Editing a minibinder against an Ammonifex LpdD-like protein

The target is an LpdD-like chaperone-like domain-containing protein from Ammonifex, possibly just one domain of it: MLDFPEGVEVFTVTAGEEPLRLVFLVTRTREGIIVQLLGGDKPHVGAIVLSLPRPSRSVPEERRTTTTVLPLYGHQDDEVARPVAEELARKSGQPVVVVAGIHIDQASAADIERIKLYTQEGLRLLLQNFF

The starting design is a 77-residue minibinder: MKLFVYVQDDDADNLKLFLKEYGPEEIYEEIQEKGLTSFKDIAEFVSKKLLKYQIPGVTVEKIEIGPDYLKIEFEIR

Predicted starting complex, target first:
């Protein structure tokens, strides 16, 4: 049994089905959220995304974000990771880091669209269960 | 190394505040002096200025202005 510091919670959410099943490994702290978004046949580190919430003067009840993206293998992992980081930052009001690495050999356009769909499903589950 | 920054916003006042806090002071001052008031006009002005701004080890390669974001593409050496 792993012991975590007080105020640290670790859990997982899964979405989709093999071979495109996605796992969100989440570390929640009192002042930030860390997410590992992994899936496919060769999970890896393909992008690192940090999203910081920012208040809006024009619509005070709706946060904005400033998001930094480090793309390591191309734009697909960062294009999947960024919406997750931004929405979690907006809803939580906390900094969010997403590290994403999803790989499918010879992924079709349909596989890529399915990955996006499963990512949104997993994000929805995170938001419903934890925010 | 490539690095992207997305400033998610569509409001001129919010963009001005972002630039005041994080951007070069002279760019913010020029925006105020020129009286720029729309998100698009400010984003276009900032884009022109940042593409010529020189910081050792950092090159602004491209700026994209979207409907609700400003994306800045950096090359870090």
């Amino acid at each position: 049994m792993l012991d975590f510091p007080e105020g640290v919670e670790v859990f997982t959410v899964t979405a989709g089905e093999e071979p495109l099943r996605l796992v969100f490994l989440v570390t929640r702290t009192r002042e930030g959220i860390i997410v590992q978004l992994l899936g496919g046949d060769k999970p890896h580190v393909g992008a690192i995304v940090l999203s910081l919430p920012r208040p809006s003067r024009s619509v005070p009840e709706e946060r904005r974000t400033t998001t930094t993206v480090l793309p390591l293998y191309g734009h697909q992992d960062d294009e999947v990771a960024r919406p997750v980081a931004e929405e979690l930052a907006r809803k939580s009001g906390q900094p969010v880091v997403v590290v994403a690495g999803i790989h499918i050999d010879q992924a079709s356009a349909a596989d890529i669209e399915r990955i996006k769909l499963y990512t949104q499903e997993g994000l929805r589950l995170l938001l419903q269960n934890f925010f | 190394m490539k690095l992207f920054v997305y400033v998610q916003d569509d409001d001129a006042d919010n963009l001005k505040l972002f630039l005041k806090e994080y951007g070069p002071e002279e760019i913010y001052e020029e925006i105020q002096e020129k009286g720029l008031t729309s998100f698009k006009d400010i984003a276009e002005f900032v884009s022109k200025k940042l593409l010529k701004y020189q910081i050792p080890g950092v090159t602004v390669e491209k700026i994209e202005i979207g409907p609700d974001y400003l994306k800045i593409e950096f090359e870090i050496r």

The site centres on an exposed target strand, Arg64 to Pro71, flanked by helices and an arginine-rich loop. The binder's first strand pairs with it through backbone hydrogen bonds from Phe4, Tyr6 and Gln8. The binder's next loop and first helix face target Arg54, Ser56, Arg57, Ser58, Arg64 and Thr66.

All structures and binding effects here come from computation, with nothing measured. Each variant edits the incumbent, the best binder so far, and is compared with it.

Variant 1. Gln8 to Glu is predicted to weaken binding greatly. This strand residue keeps its backbone pairing with target Thr65 and gains a salt bridge to target Arg90, but binder Asp9 and Asp10 lose theirs to target Arg64. Pulling a charge out of water may cost more than the new bridge repays.

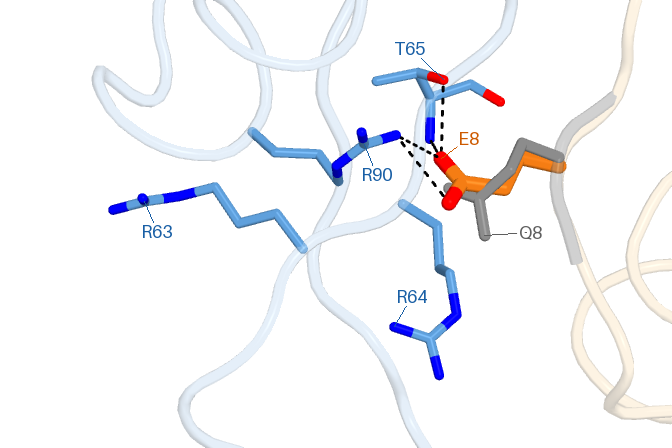
Gln8 to Glu near target Arg64, Thr65 and Arg90, with the old side chain gray, the new one orange and target residues blue. Only one of the repeated predictions is pictured each time, with dashes for its possible hydrogen bonds; the discussion ignores those that don't recur across predictions.

Variant 2. Lys16 to Leu makes a much poorer predicted binder. Neither side chain steadily touches the target, yet binder Asn14 loses its hydrogen bond to target Ser56, and binder Leu17 leaves target Arg57. The edit may shift the first helix, which carries all three binder positions.

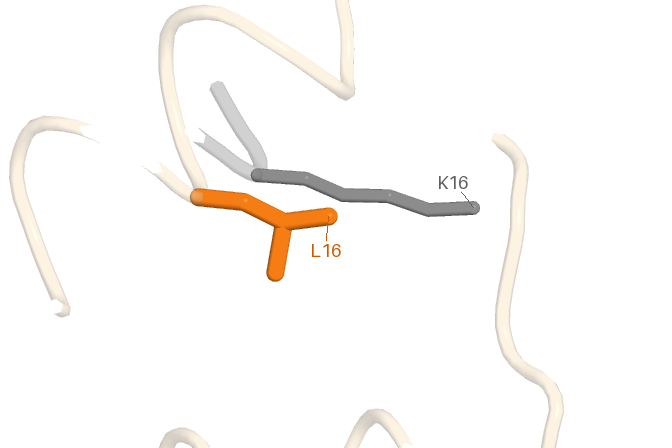
Lys16 to Leu, with no target residue close enough to draw.

Variant 3. With Phe4 to Tyr and Gln8 to Glu, predicted affinity falls sharply. Tyr4 stays against target Val69 and Pro71 but loses His75, while Glu8 again bridges to target Arg90. The binder's bridges to target Arg64 survive, so their loss is not a general explanation for Glu8.

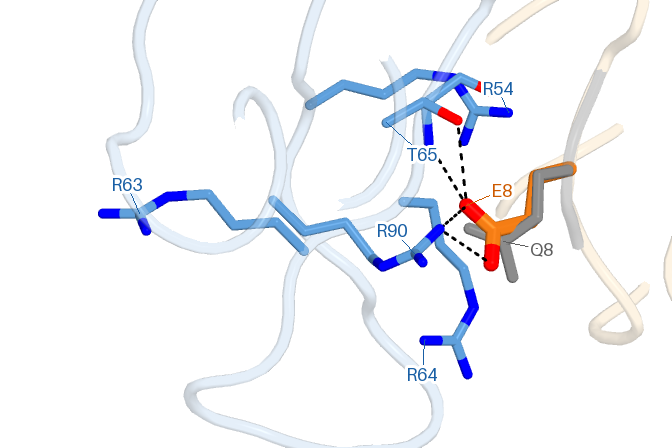
Gln8 to Glu beside target Arg54, Arg64, Thr65 and Arg90.

Variant 4. Phe4 to Tyr alone gives weaker predicted binding. Strand pairing with target Val69 holds, and the only contact lost is with target His75. The added hydroxyl probably fits poorly where the plain ring meets that helix.

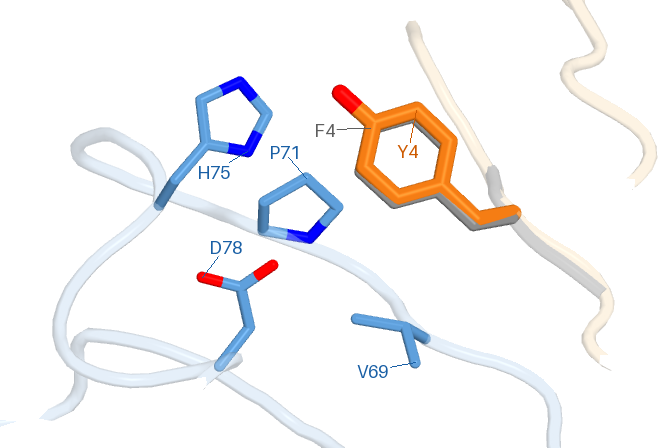
Phe4 to Tyr among target Val69, Pro71, His75 and Asp78.

Variant 5. Leu17 to Gln with Val58 to Ala is predicted to strengthen binding. In the first helix, Leu17 merely rests against target Arg57, whereas Gln17 hydrogen-bonds to it, a natural role for an amide beside arginine. Binder position 58, in the second strand, has no steady target contact either way. Neither edit can be credited separately, and both enter the incumbent.

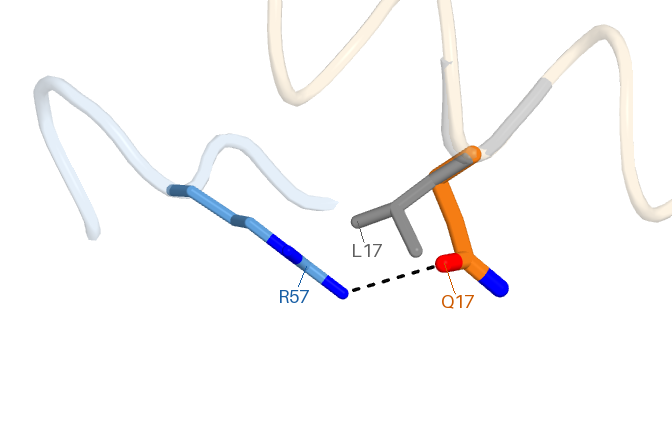
Leu17 to Gln next to target Arg57.

Variant 6. After Gln17 to Ile and Phe18 to Met, predicted binding is far weaker. Ile17 cannot make the hydrogen bond and only grazes target Arg57. Met18 keeps the ring's contact with target Thr66 and adds Arg54. Binder Asp9 and Asn14 also lose polar bonds, so the extra packing seems a poor trade.

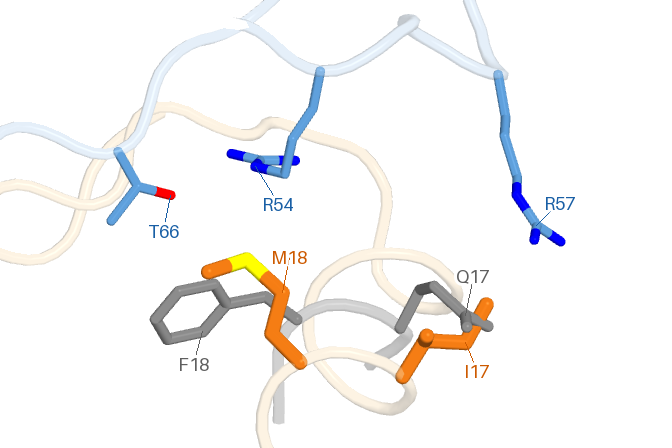
Gln17 to Ile and Phe18 to Met, with target Arg54, Arg57 and Thr66.

Variant 7. Gln8 to Glu, now on the new incumbent, lowers predicted affinity steeply. Here Gln8 already hydrogen-bonds to target Arg90. Glu8 turns that into a salt bridge, while binder Asp9 loses its bridge to target Arg64. A neutral partner appears sufficient for Arg90.

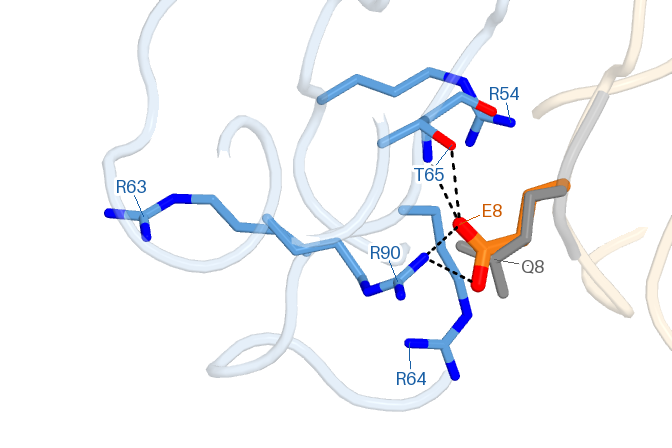
Gln8 to Glu with target Arg54, Arg64, Thr65 and Arg90.

Variant 8. Leu3 to Ile plus Asp9 to Phe is a far poorer predicted binder. On the first strand, Leu3 spans target Thr68 and Leu70, but Ile3, branching closer to the backbone, reaches only Leu70. In the loop, Phe9 gives up salt bridges to target Arg54 and Arg64 and hardly meets either. Both losses plausibly contribute.

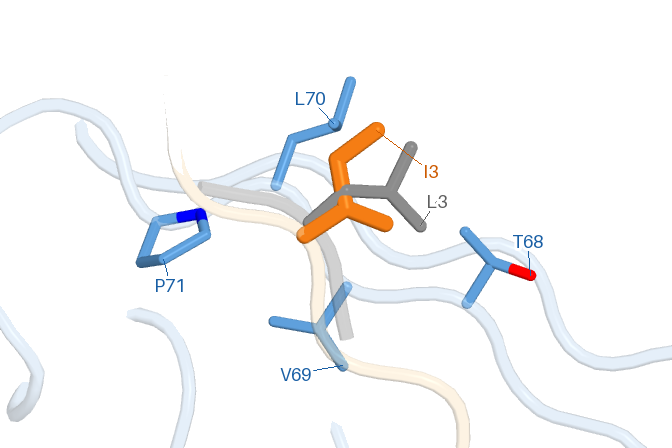
Leu3 to Ile facing target Thr68, Val69, Leu70 and Pro71.

Variant 9. Gln8 to Glu together with Glu26 to Asp is predicted to weaken binding substantially. Glu8 bridges to target Arg90 as before, and binder Asp9 stops nestling against target Arg64. Position 26, in the binder's second helix, has no steady target contact. Glu8 is the likelier cause, given its result alone.

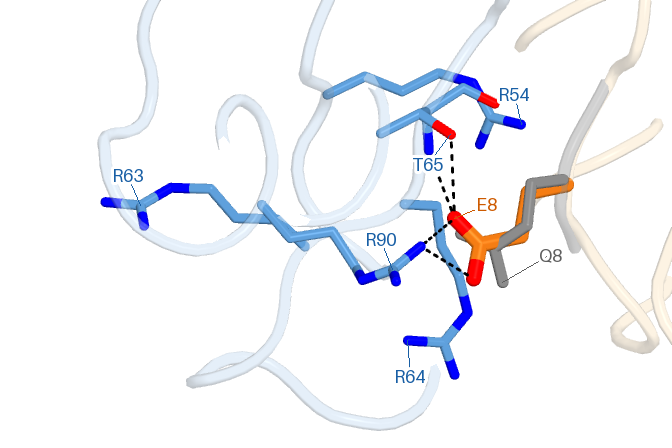
Gln8 to Glu near target Arg54, Arg64, Thr65 and Arg90.

Variant 10. Asn14 to Asp and Pro24 to Ala bring a large fall in predicted affinity. Asp14, in the first helix, retains hydrogen bonds to target Ser56 and the Arg57 backbone and adds one to Ser58. Binder loop position 24 makes no steady target contact. The interface does not explain this result, though losing proline could loosen the fold.

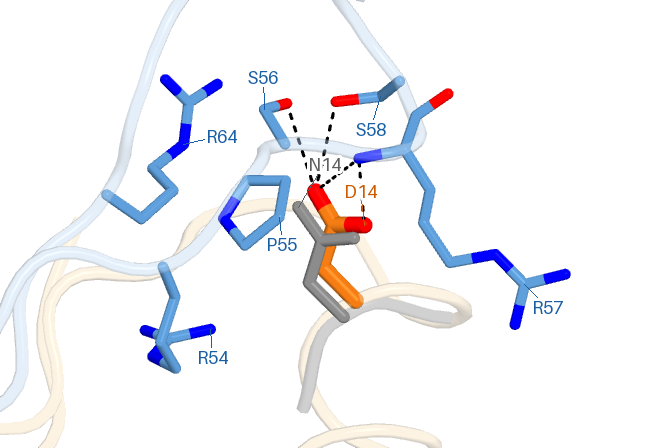
Asn14 to Asp beside target Ser56, Arg57 and Ser58.

Variant 11. For Lys2 to Arg with Tyr6 to Glu, predicted binding is much weaker. Position 2 only brushes the target strand either way. Tyr6 lies against target Val69 and Arg82, whereas Glu6 trades that packing for a salt bridge to Arg82 and sits near the like-charged target Glu86. Repulsion and lost ring surface may outweigh the bridge.

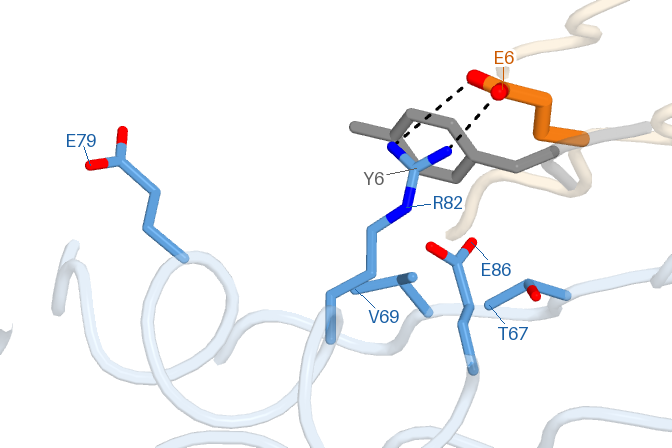
Tyr6 to Glu among target Val69, Arg82 and Glu86.

Variant 12. Gln8 to Asn and Asp9 to Ser are predicted to weaken binding severely. The shorter Asn8 hydrogen-bonds to target Thr65 and Glu86 but loses Arg54, Arg64 and Arg90. Uncharged Ser9 still touches target Arg64 but forfeits both salt bridges. Reach and charge may each matter, though their effects are not separated.

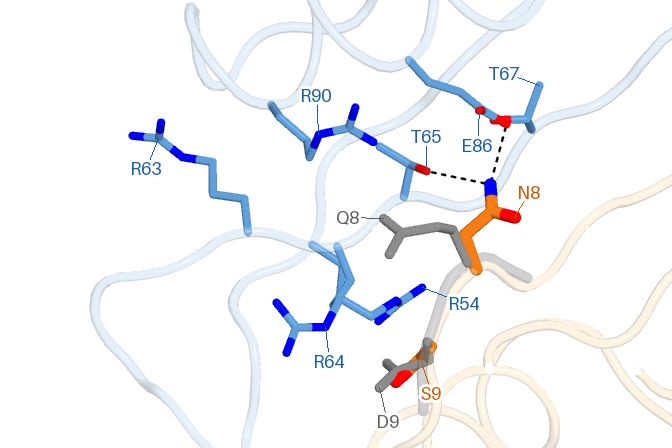
Gln8 to Asn and Asp9 to Ser, with target Arg54, Arg64, Thr65, Glu86 and Arg90.

Variant 13. Combining Phe4 to Asn with Gln8 to Glu yields a much poorer predicted binder. Small, polar Asn4 keeps the backbone bond to target Val69 but loses the ring's packing against Val69 and Pro71. Glu8 bridges to target Arg90, while binder Asp10 and Gln17 lose bonds to target Arg64 and Arg57, respectively. Asn4's own share is unclear.

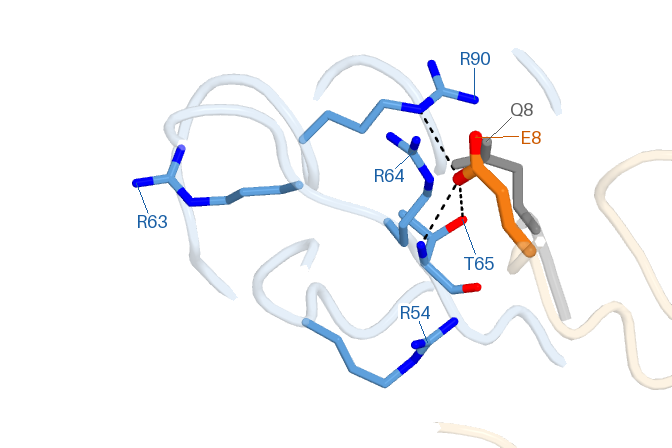
Gln8 to Glu alongside target Arg54, Arg64, Thr65 and Arg90.

Variant 14. With Lys2 to Gly and Asp10 to Trp, predicted affinity drops heavily. The complex cannot be modelled reliably, so the new contacts are unknown. Trp cannot reproduce Asp10's salt bridge to target Arg64, and flexible glycine might fray the binder's first strand.

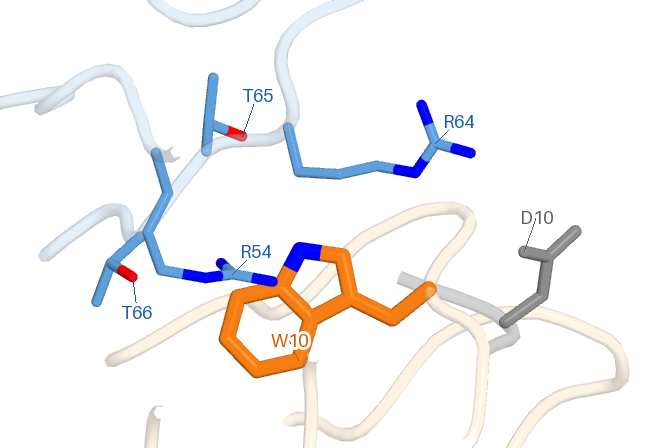
Asp10 to Trp laid onto the incumbent's pose, near target Arg54, Arg64, Thr65 and Thr66.

Variant 15. Leu3 to Ile paired with Tyr6 to Arg leaves predicted binding far weaker. Ile3 again misses target Thr68. Arg6 bridges to target Glu86 but loses the packing against Val69 and approaches the like-charged Arg82. This mirrors Glu6, suggesting that either charge meets a repelling neighbour here.

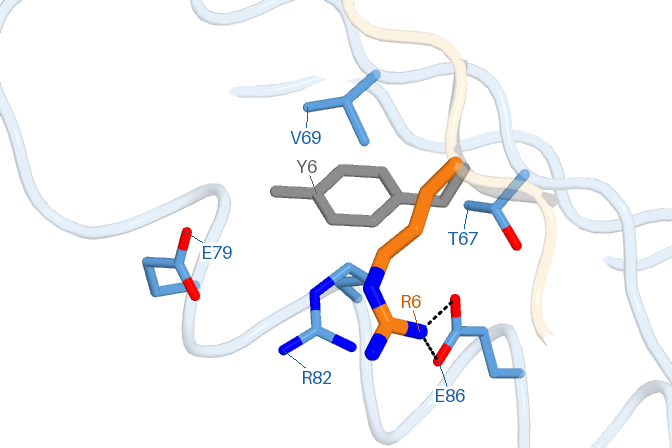
Tyr6 to Arg among target Val69, Arg82 and Glu86.

Variant 16. Ile63 to Val gives a better predicted binder. This position in the binder's second strand has no steady target contact before or after, so contacts offer no explanation. Removing one methyl group may subtly adjust the fold. Val63 joins Gln17 and Ala58 in the incumbent.

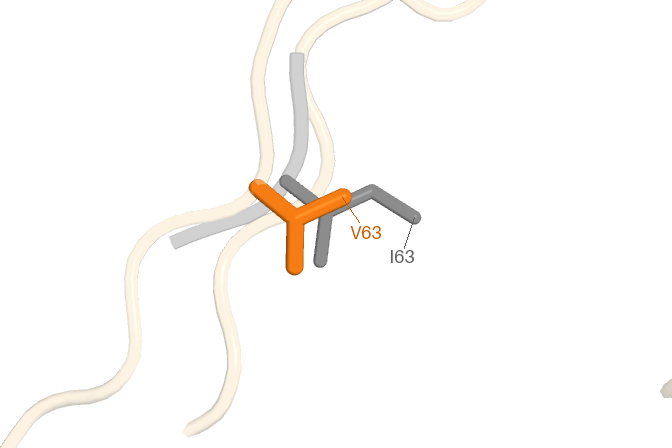
Ile63 to Val, with no target residue near enough to show.

Variant 17. Phe4 to Tyr with Phe18 to Tyr is predicted to weaken binding. Tyr4 again loses target His75, while Tyr18 keeps target Thr66 and adds contact with Arg54. The result resembles Tyr4 alone, so it says little about Tyr18.

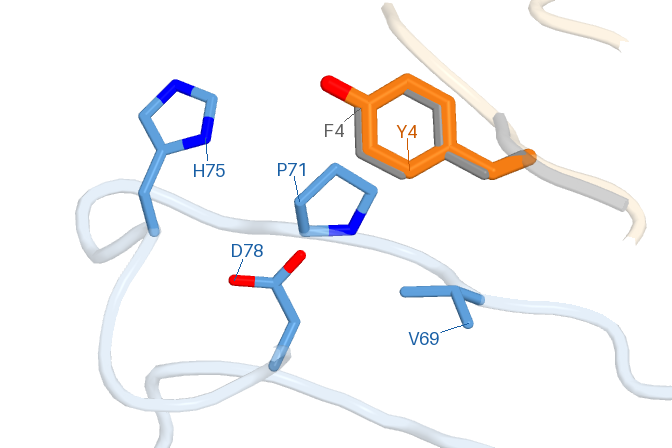
Phe4 to Tyr facing target Val69, Pro71, His75 and Asp78.

Variant 18. Leu3 to Glu makes predicted affinity fall a long way. Glu3 still lies against target Thr68 and Leu70, but neither offers a countercharge. A carboxylate probably suits this largely nonpolar patch poorly, even with the same neighbours.

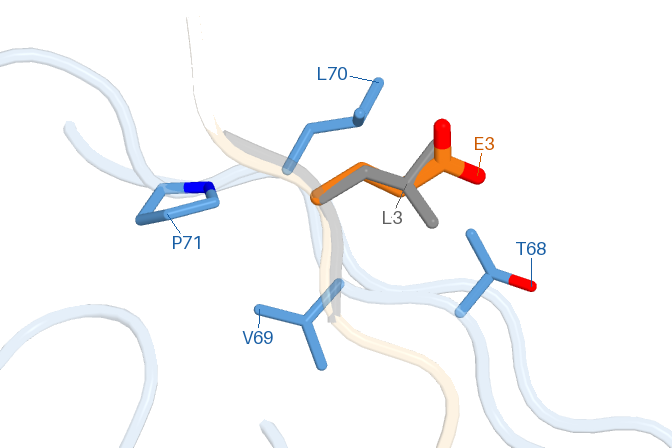
Leu3 to Glu against target Thr68 and Leu70.

Variant 19. Phe4 to Tyr and Gln8 to Glu, applied to the current incumbent, give much weaker predicted binding. Tyr4 loses target His75 and Glu8 bridges to target Arg90, with no contacts lost elsewhere. Every Glu8 variant forms that bridge and fares much worse, consistent with a cost of the charge itself.

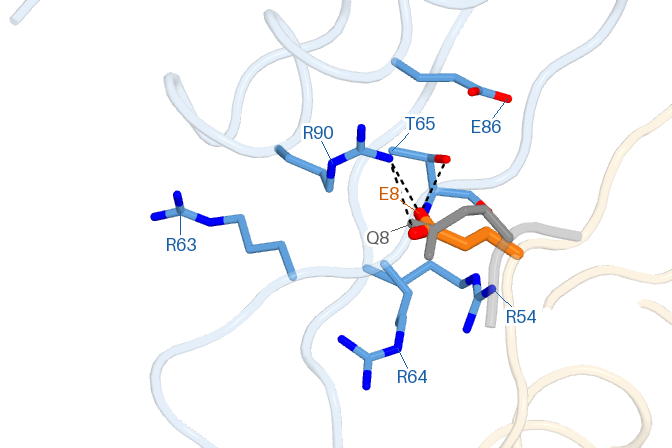
Gln8 to Glu with target Arg64, Thr65, Glu86 and Arg90.

The best design is variant 16, a far better predicted binder than the start, carrying Leu17 to Gln, Val58 to Ala and Ile63 to Val: MKLFVYVQDDDADNLKQFLKEYGPEEIYEEIQEKGLTSFKDIAEFVSKKLLKYQIPGATVEKVEIGPDYLKIEFEIR

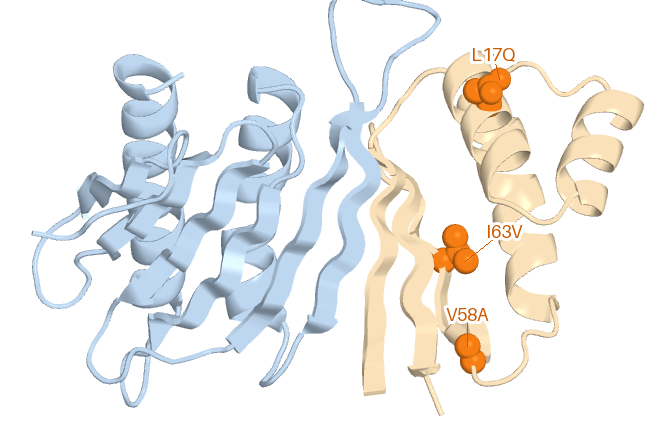
The final complex, with the target pale blue, the binder pale orange and the changed side chains as orange spheres.

For this target, the predictions favor a binder strand paired with target Thr65, Thr67 and Val69. Along it, they favor leucine at binder position 3 against target Thr68 and Leu70, phenylalanine at 4 against target Val69, Pro71 and His75, and neutral glutamine at 8. Evidence from paired edits also supports an uncharged aromatic at 6 and aspartates at 9 and 10 for target Arg54 and Arg64.

In the binder's helix, the favored design keeps Asn14 by target Ser56 and Phe18 by target Thr66. Gln17 meets target Arg57, although the final model shows packing there rather than a hydrogen bond. The predictions argue against glutamate at binder positions 3 and 8, tyrosine at 4, and probably either charge at 6. Despite the target's many arginines, an added salt bridge does not guarantee stronger predicted binding, and edits away from the interface can move it either way.